Designing a minibinder for HsaB

The target is the flavin-dependent monooxygenase reductase subunit HsaB, from Alphaproteobacteria.

Target sequence: MTEKQFTPTPDQSTAFREALGCFGTGVTVITTNTDQGPRAITVNSFASVSLDPPLVLWCLAKDSNRFDDFNTSRHYSIHVMGQDQQEQALRFARDGKDFSHAEWAHDPARRPQLSGCLARFDCQVHAQHDAGDHLIIVGEVQKVMYRTGKGLIFKRGQFGGFADLI

Starting binder: GSDEERFLRMILDGFVEYLEEISPSDEEAREEAASQYQNQIEIFKRVGVSEAFIEEFKRAYREWLESQ

The two are predicted to dock like this:
Amino acid sequence: MTEKQFTPTPDQSTAFREALGCFGTGVTVITTNTDQGPRAITVNSFASVSLDPPLVLWCLAKDSNRFDDFNTSRHYSIHVMGQDQQEQALRFARDGKDFSHAEWAHDPARRPQLSGCLARFDCQVHAQHDAGDHLIIVGEVQKVMYRTGKGLIFKRGQFGGFADLI
Amino acid sequence: GSDEERFLRMILDGFVEYLEEISPSDEEAREEAASQYQNQIEIFKRVGVSEAFIEEFKRAYREWLESQ
């Protein structure tokens, strides 16, 4: 077993992403409405922030071609993807405008809400913070849906599921 | 775009690491790797991932098989 050590300079970005990937995450698809229709983005940067008030966060890359769609939105939904939804997560990672592969509908605040996900957090923007090449978007959760089931896990670049320790 | 590229690069790099951790004598792990490889290729094709990236992914698997 060989340890790797390095300074995370820009030419080491692959190594830095690999190290970050050791921290297993869920996978989320985040949706918002725009004047030109629904938009989605797949991220694995979701985290809880607060229970009272109920706050969550995610990080929006400044170089995303979807930056303006989400940077200017005041309402959005965060969908925690289920173990069997890897394909849908990749489709939205590839194309944030193509909802043809998903069942979805608007809520009263016009958030696009995907069906079948493990959990959904319907958010209003609470705060935004500049953080280097990303924007941290903090949302106040207005409504939650969740179901039993296994979530989609992303760790070391691999999609998978949770396995009990025994 | 940059959103897709990030995930695809992480997937390829992670797959290479996963393969490198498999003991040559662990036949069950090698069979699981073959299954995961085939499943991932099928998903890439259905989603419309570029053929250039799919070939990169296939090459990584072939090189690992030849090193066994």

All structures and outcomes here are a model's predictions, plausible but untested by experiment.

1. What does S25R do at a binder loop position with no steady hold on the target? It scores level with the starting design, which remains the current lead. The arginine finds no lasting partner either, although binder Arg6 now pairs with target Asp63.

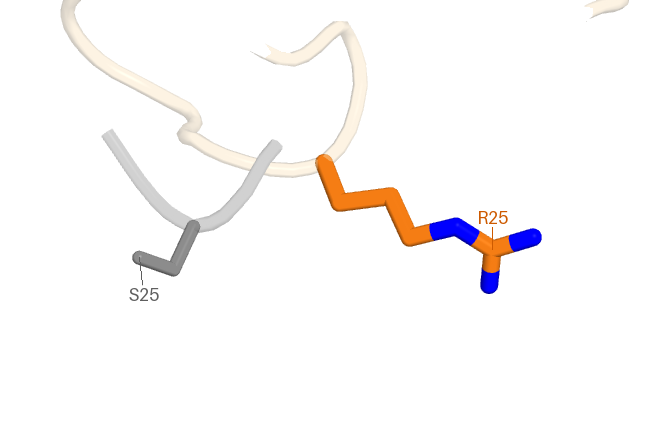
S25R, with the old binder overlaid on the new pose and no target residue near enough to draw; close-ups show old side chains in gray, new ones in orange and target residues in blue. Dashes in these pictures mark polar contacts in a single prediction; the text follows the consensus of the predictions, so the two can differ.

2. Binder Glu21, on the first helix, forms a salt bridge with target Arg156, so how does E21S fare? Predicted affinity hardly moves, and the current lead stays. Serine gives up the bridge, suggesting that this charge pair contributes little.

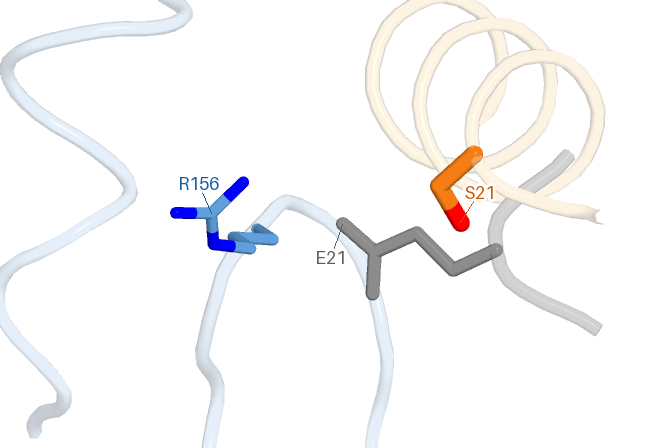
E21S beside target Arg156.

3. What about R9K/F15V, where binder Arg9 grazes target Arg17 and binder Phe15 grazes target Gln158? The predicted effect is neutral, and neither is kept. Lys9 leaves a positive charge near target Arg17, while Val15 remains at the fringe.

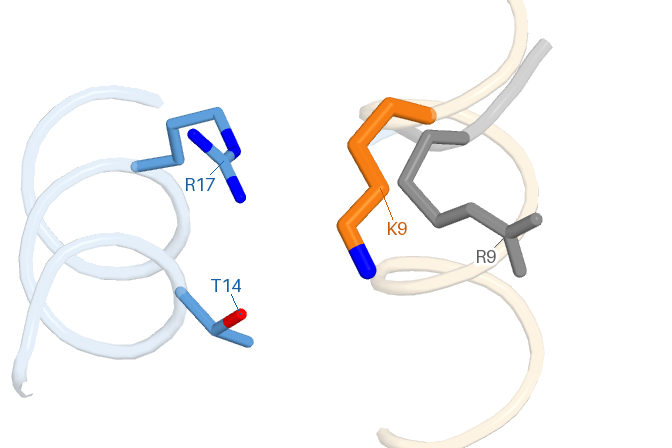
R9K near target Thr14 and Arg17.

4. Binder Met10 rests on target Phe154, and binder Val47, on the second helix, lies against target Glu87, Leu90 and Arg91. What follows from M10E/V47D? It scores far below the current lead. The model can no longer place the binder reliably. Burying carboxylates against nonpolar surfaces is probably costly, though either substitution could be responsible.

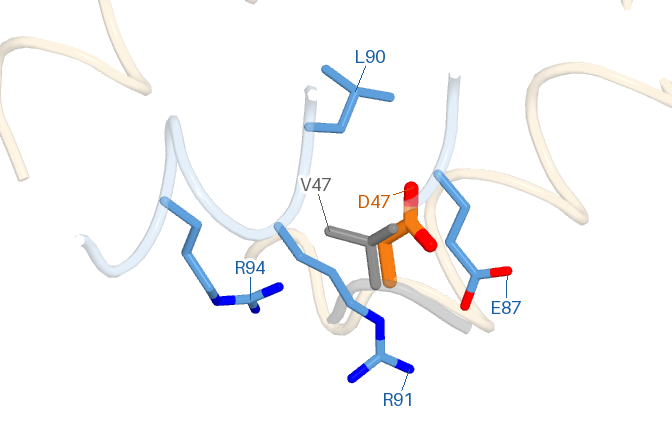
V47D among target Glu87, Leu90, Arg91 and Arg94.

5. Can G1N/E31A matter when neither binder residue has a steady target contact? The pair is predicted to boost binding and becomes the current lead. Asn1 hydrogen-bonds to the backbone of target Arg94, and the bridge from binder Arg6 to target Asp63 appears. Ala31 makes no lasting contact, so an anchored N-terminus is a plausible explanation, though this trial cannot separate the two.

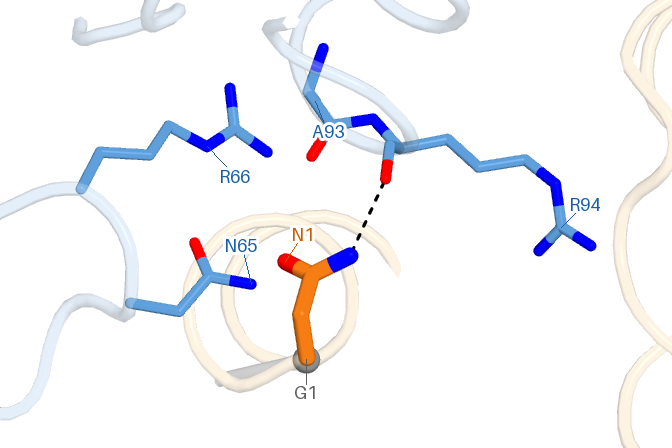
G1N with target Asn65, Arg66, Ala93 and Arg94.

6. How does the design respond to N39K, at a second-helix site without a steady target partner? It scores about the same, and the current lead stands. Lysine also fails to engage the target, which probably explains the indifference.

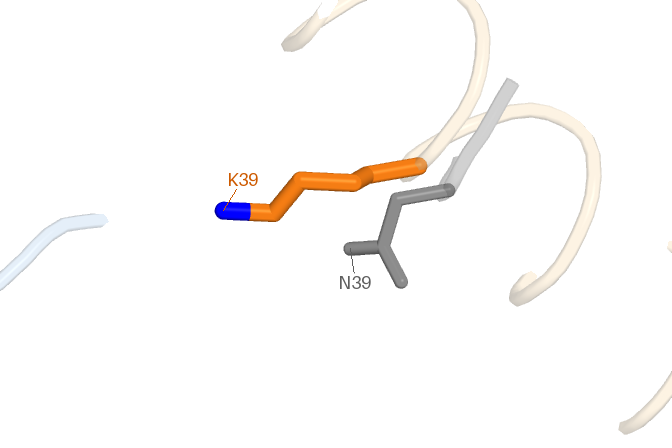
N39K, with no target residue close enough to draw.

7. In the current lead, binder Glu17 forms a salt bridge with target Arg156, while binder Ile54, on the third helix, has no steady target contact. Where does E17A/I54K take the design? Predicted affinity rises, and both substitutions carry forward. Ala17 leans on target Arg156, and Lys54 stays out of the interface. Binder Asn1 adds a bond to the backbone of target Ala93, and binder Phe7 trades target Val43 for Val27 and Ala89, so improved seating may be the reason.

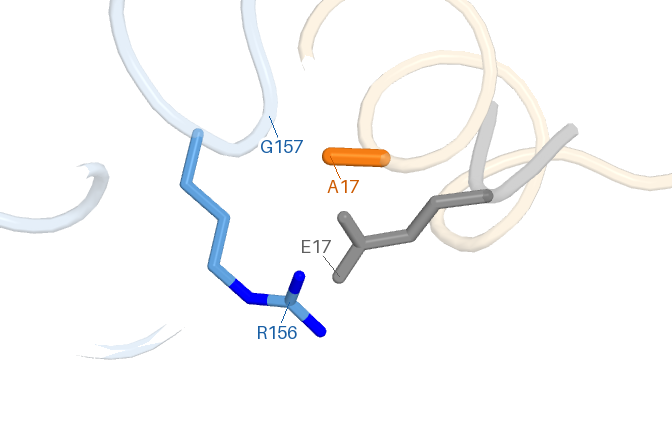
E17A beside target Arg156 and Gly157.

8. Binder Ser2 hydrogen-bonds to target Asp63, and binder Glu21 now touches target Gly157. What is the effect of S2G/E21R? This is a poorer predicted binder, and it is set aside. The pose shifts, Gly2 merely brushes target Asn65, and binder Asn1 loses its backbone bonds. Arg21 also brings a like charge near target Arg156. Lost anchoring, repulsion or both could account for the drop.

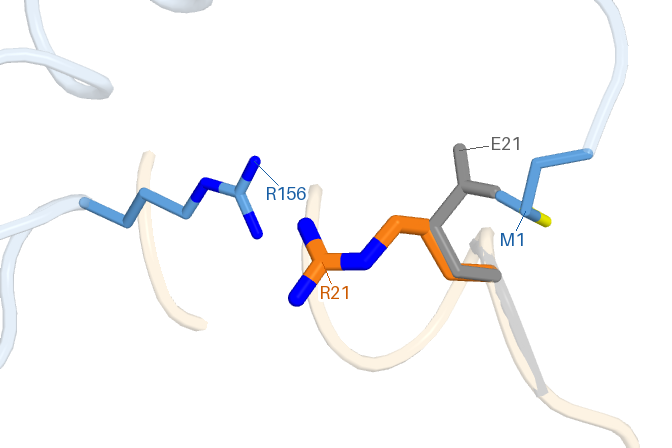
E21R near target Met1 and Arg156, with the old binder overlaid on the new pose.

9. What happens with N1A alone, given that binder Asn1 bonds to the backbone of target Ala93 and Arg94? Predicted affinity falls sharply, so Asn1 stays. Alanine only skims target Asn65, the binder moves, and its Ser2 releases target Asp63. The asparagine's amide seems to hold the whole N-terminal end in place.

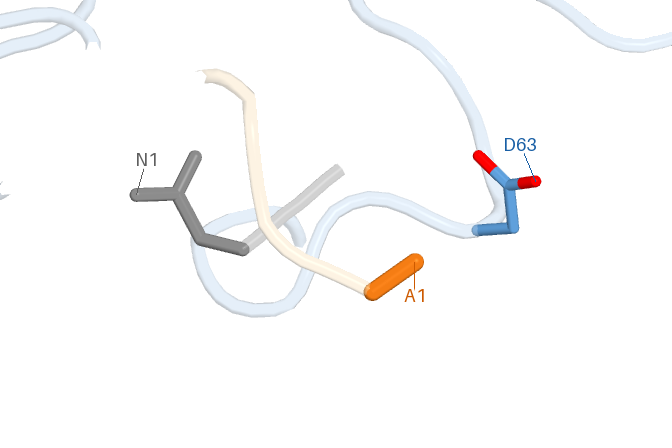
N1A near target Asp63, with the old binder overlaid on the new pose.

10. Binder Ala17 sits against target Arg156. How does A17E, restoring the original residue, compare? It scores above the current lead and replaces it. Glu17 rests on the arginine without a salt bridge, though opposite charges may still help. Binder Met10 gains target Val27, and like-charge encounters of binder Arg9 and Glu20 with the target disappear. Only I54K separates this design from that of trial 5, so that substitution appears useful, for reasons no direct contact explains.

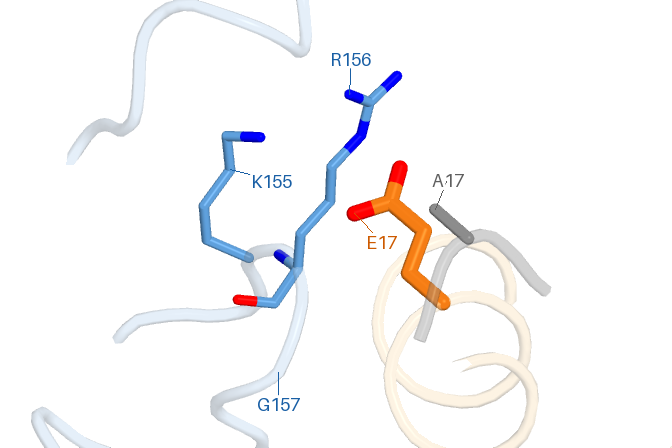
A17E with target Lys155, Arg156 and Gly157.

11. With binder Glu17 against target Arg156, and binder Gln40 bonding to target Gln86 and touching Phe159, what does E17L/Q40E bring? The predicted effect is strongly negative, and the current lead holds. Leu17 contacts target Glu18 instead, while Glu40 keeps the hydrogen bond but leaves target Phe159. A charge may suit that aromatic neighbor poorly, but leaving target Arg156 could matter too.

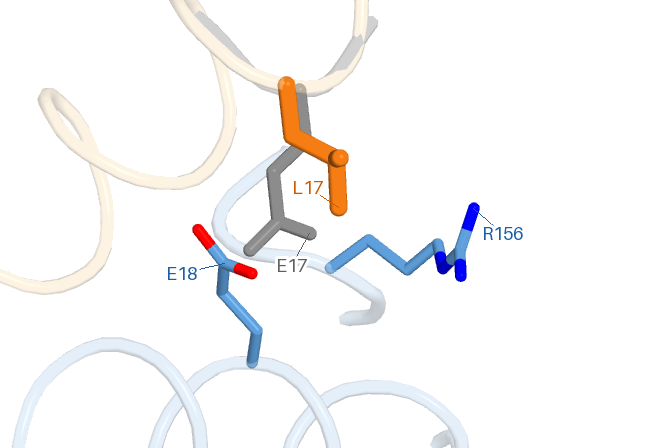
E17L near target Glu18 and Arg156, with the old binder overlaid on the new pose.

12. Binder Asp3 lies against target Ile41, hydrogen-bonds to Ser64 and forms a salt bridge with Arg66. What if it changes along with binder Gln40, the partner of target Gln86 and Phe159, in D3N/Q40H? The result is a much poorer predicted binder and is dropped. In a shifted pose, Asn3 bonds to target Arg66 and the Thr42 backbone, while His40 has no steady partner. The new bonds apparently cannot offset the lost charge pair and position 40 contacts.

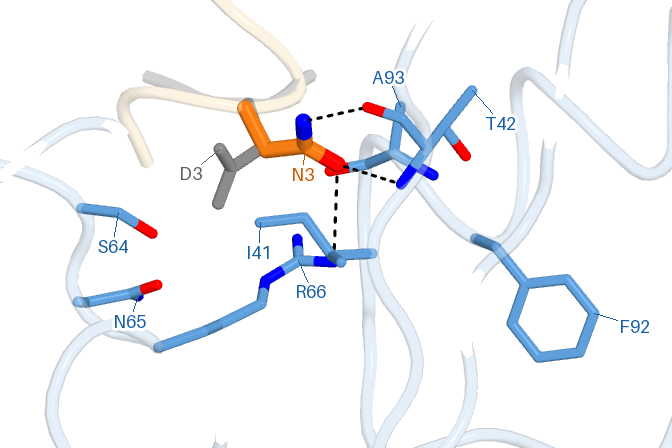
D3N among target residues including Ile41, Thr42, Ser64 and Arg66.

13. How does N1Q/R46M fare, altering both the binder's anchor to target Ala93 and Arg94 and its salt bridge to target Glu87? It is predicted to diminish binding greatly and is not kept. The pose changes, and Gln1, like alanine earlier, only brushes target Asn65. Met46 still touches target Glu87 but cannot pair with its charge. Glutamine may be too long for the anchor, although the lost bridge could share the blame.

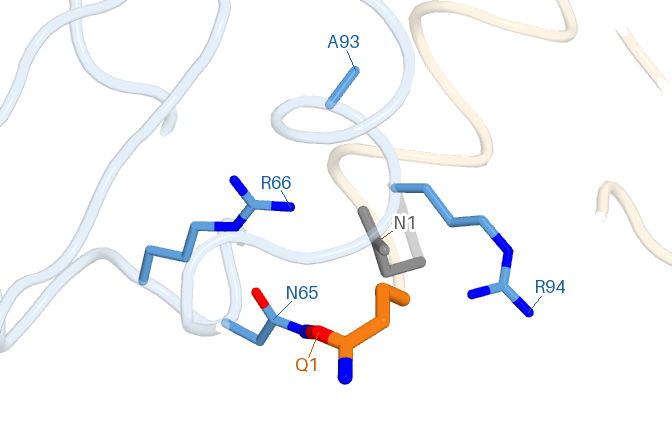
N1Q with target Asn65, Arg66, Ala93 and Arg94.

14. Binder Glu4 forms a salt bridge with target Arg94 and a backbone hydrogen bond with target Ala93. What does E4W do there? Predicted affinity falls steeply, so glutamate stays. Tryptophan lies against target Leu90, Ala93 and Arg94, but the binder shifts and its Asn1 anchor lets go. The added bulk probably disrupts a polar network that nonpolar contact cannot replace.

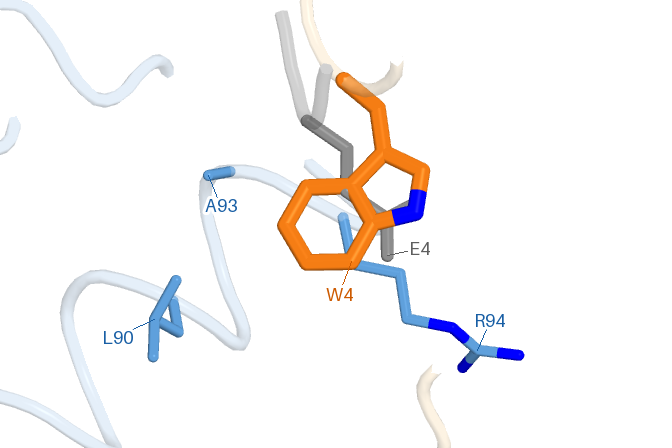
E4W against target Leu90, Ala93 and Arg94.

15. Binder Phe44 rests on target Leu90, so what comes of the larger ring in F44W? It scores well below the current lead and is discarded. Tryptophan scarcely reaches the leucine, the pose moves, and binder Phe7 loses target Val27 and Ala89. The indole likely fits poorly in the space available.

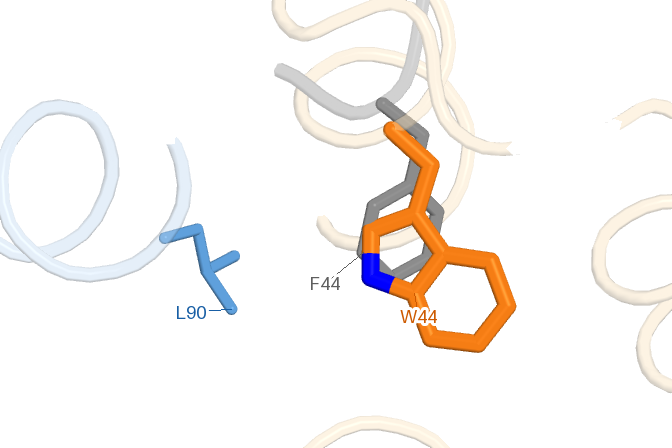
F44W beside target Leu90.

16. Binder Arg6 pairs with target Asp63, and binder Phe7 nestles among target Val27, Thr42, Ala89, Leu90, Ala93 and Phe154. How does R6K/F7Y compare? The predicted effect is negative, leaving the current lead in place. Both new residues keep those partners, yet binder Asn1, Asp3 and Met10 lose some contacts. A hydroxyl may be unwelcome in this largely nonpolar pocket, but the lysine's part is unresolved.

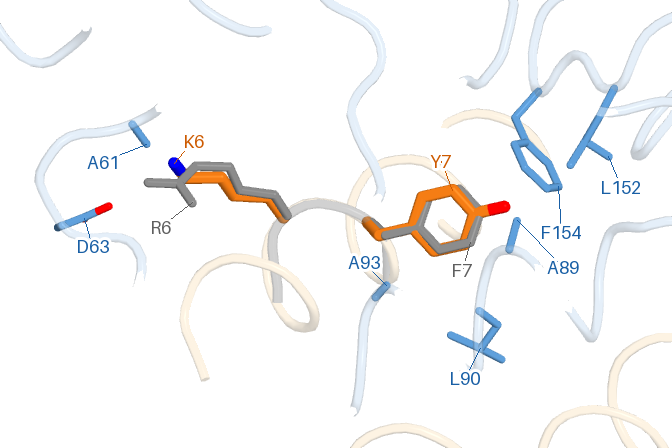
R6K/F7Y among target residues including Asp63, Ala89, Leu90 and Phe154.

The best design comes from trial 10. It carries G1N/E31A/I54K and scores far above the start.

Its sequence: NSDEERFLRMILDGFVEYLEEISPSDEEARAEAASQYQNQIEIFKRVGVSEAFKEEFKRAYREWLESQ

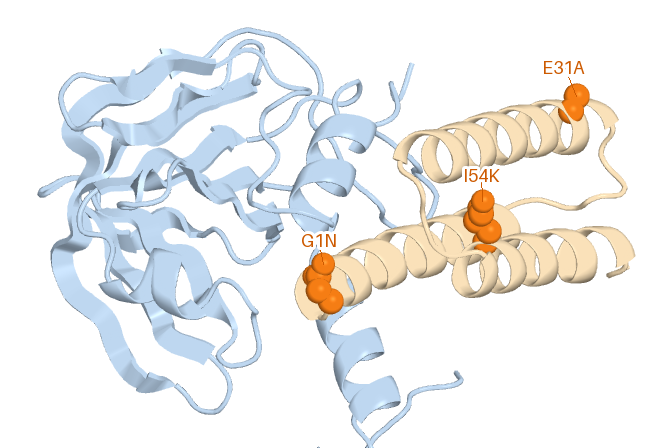
The final complex, with the target in pale blue, the binder in pale orange and side chains that differ from the start as orange spheres.

The predictions favor a binder with a precisely fitted polar N-terminus: Asn1 on the backbone of target Ala93 and Arg94, Ser2 and Arg6 on target Asp63, and acids at positions 3 and 4 facing target Arg66 and Arg94. Beside it, they favor a nonpolar core, with binder Phe7 in its pocket, Met10 and Ile11 on target Phe154, and Phe44 and Val47 on target Leu90. At the edges, the preferred design places Glu17 by target Arg156, Gln40 by target Gln86 and Phe159, and Arg46 by target Glu87, with Lys54 helping indirectly.

The same predictions argue against replacing binder Asn1 or putting tryptophan at position 4 or 44. Less certainly, since these substitutions came in pairs, they discourage acids at nonpolar contacts, removal of the salt bridges at binder positions 3 and 46, and positive charge near target Arg156.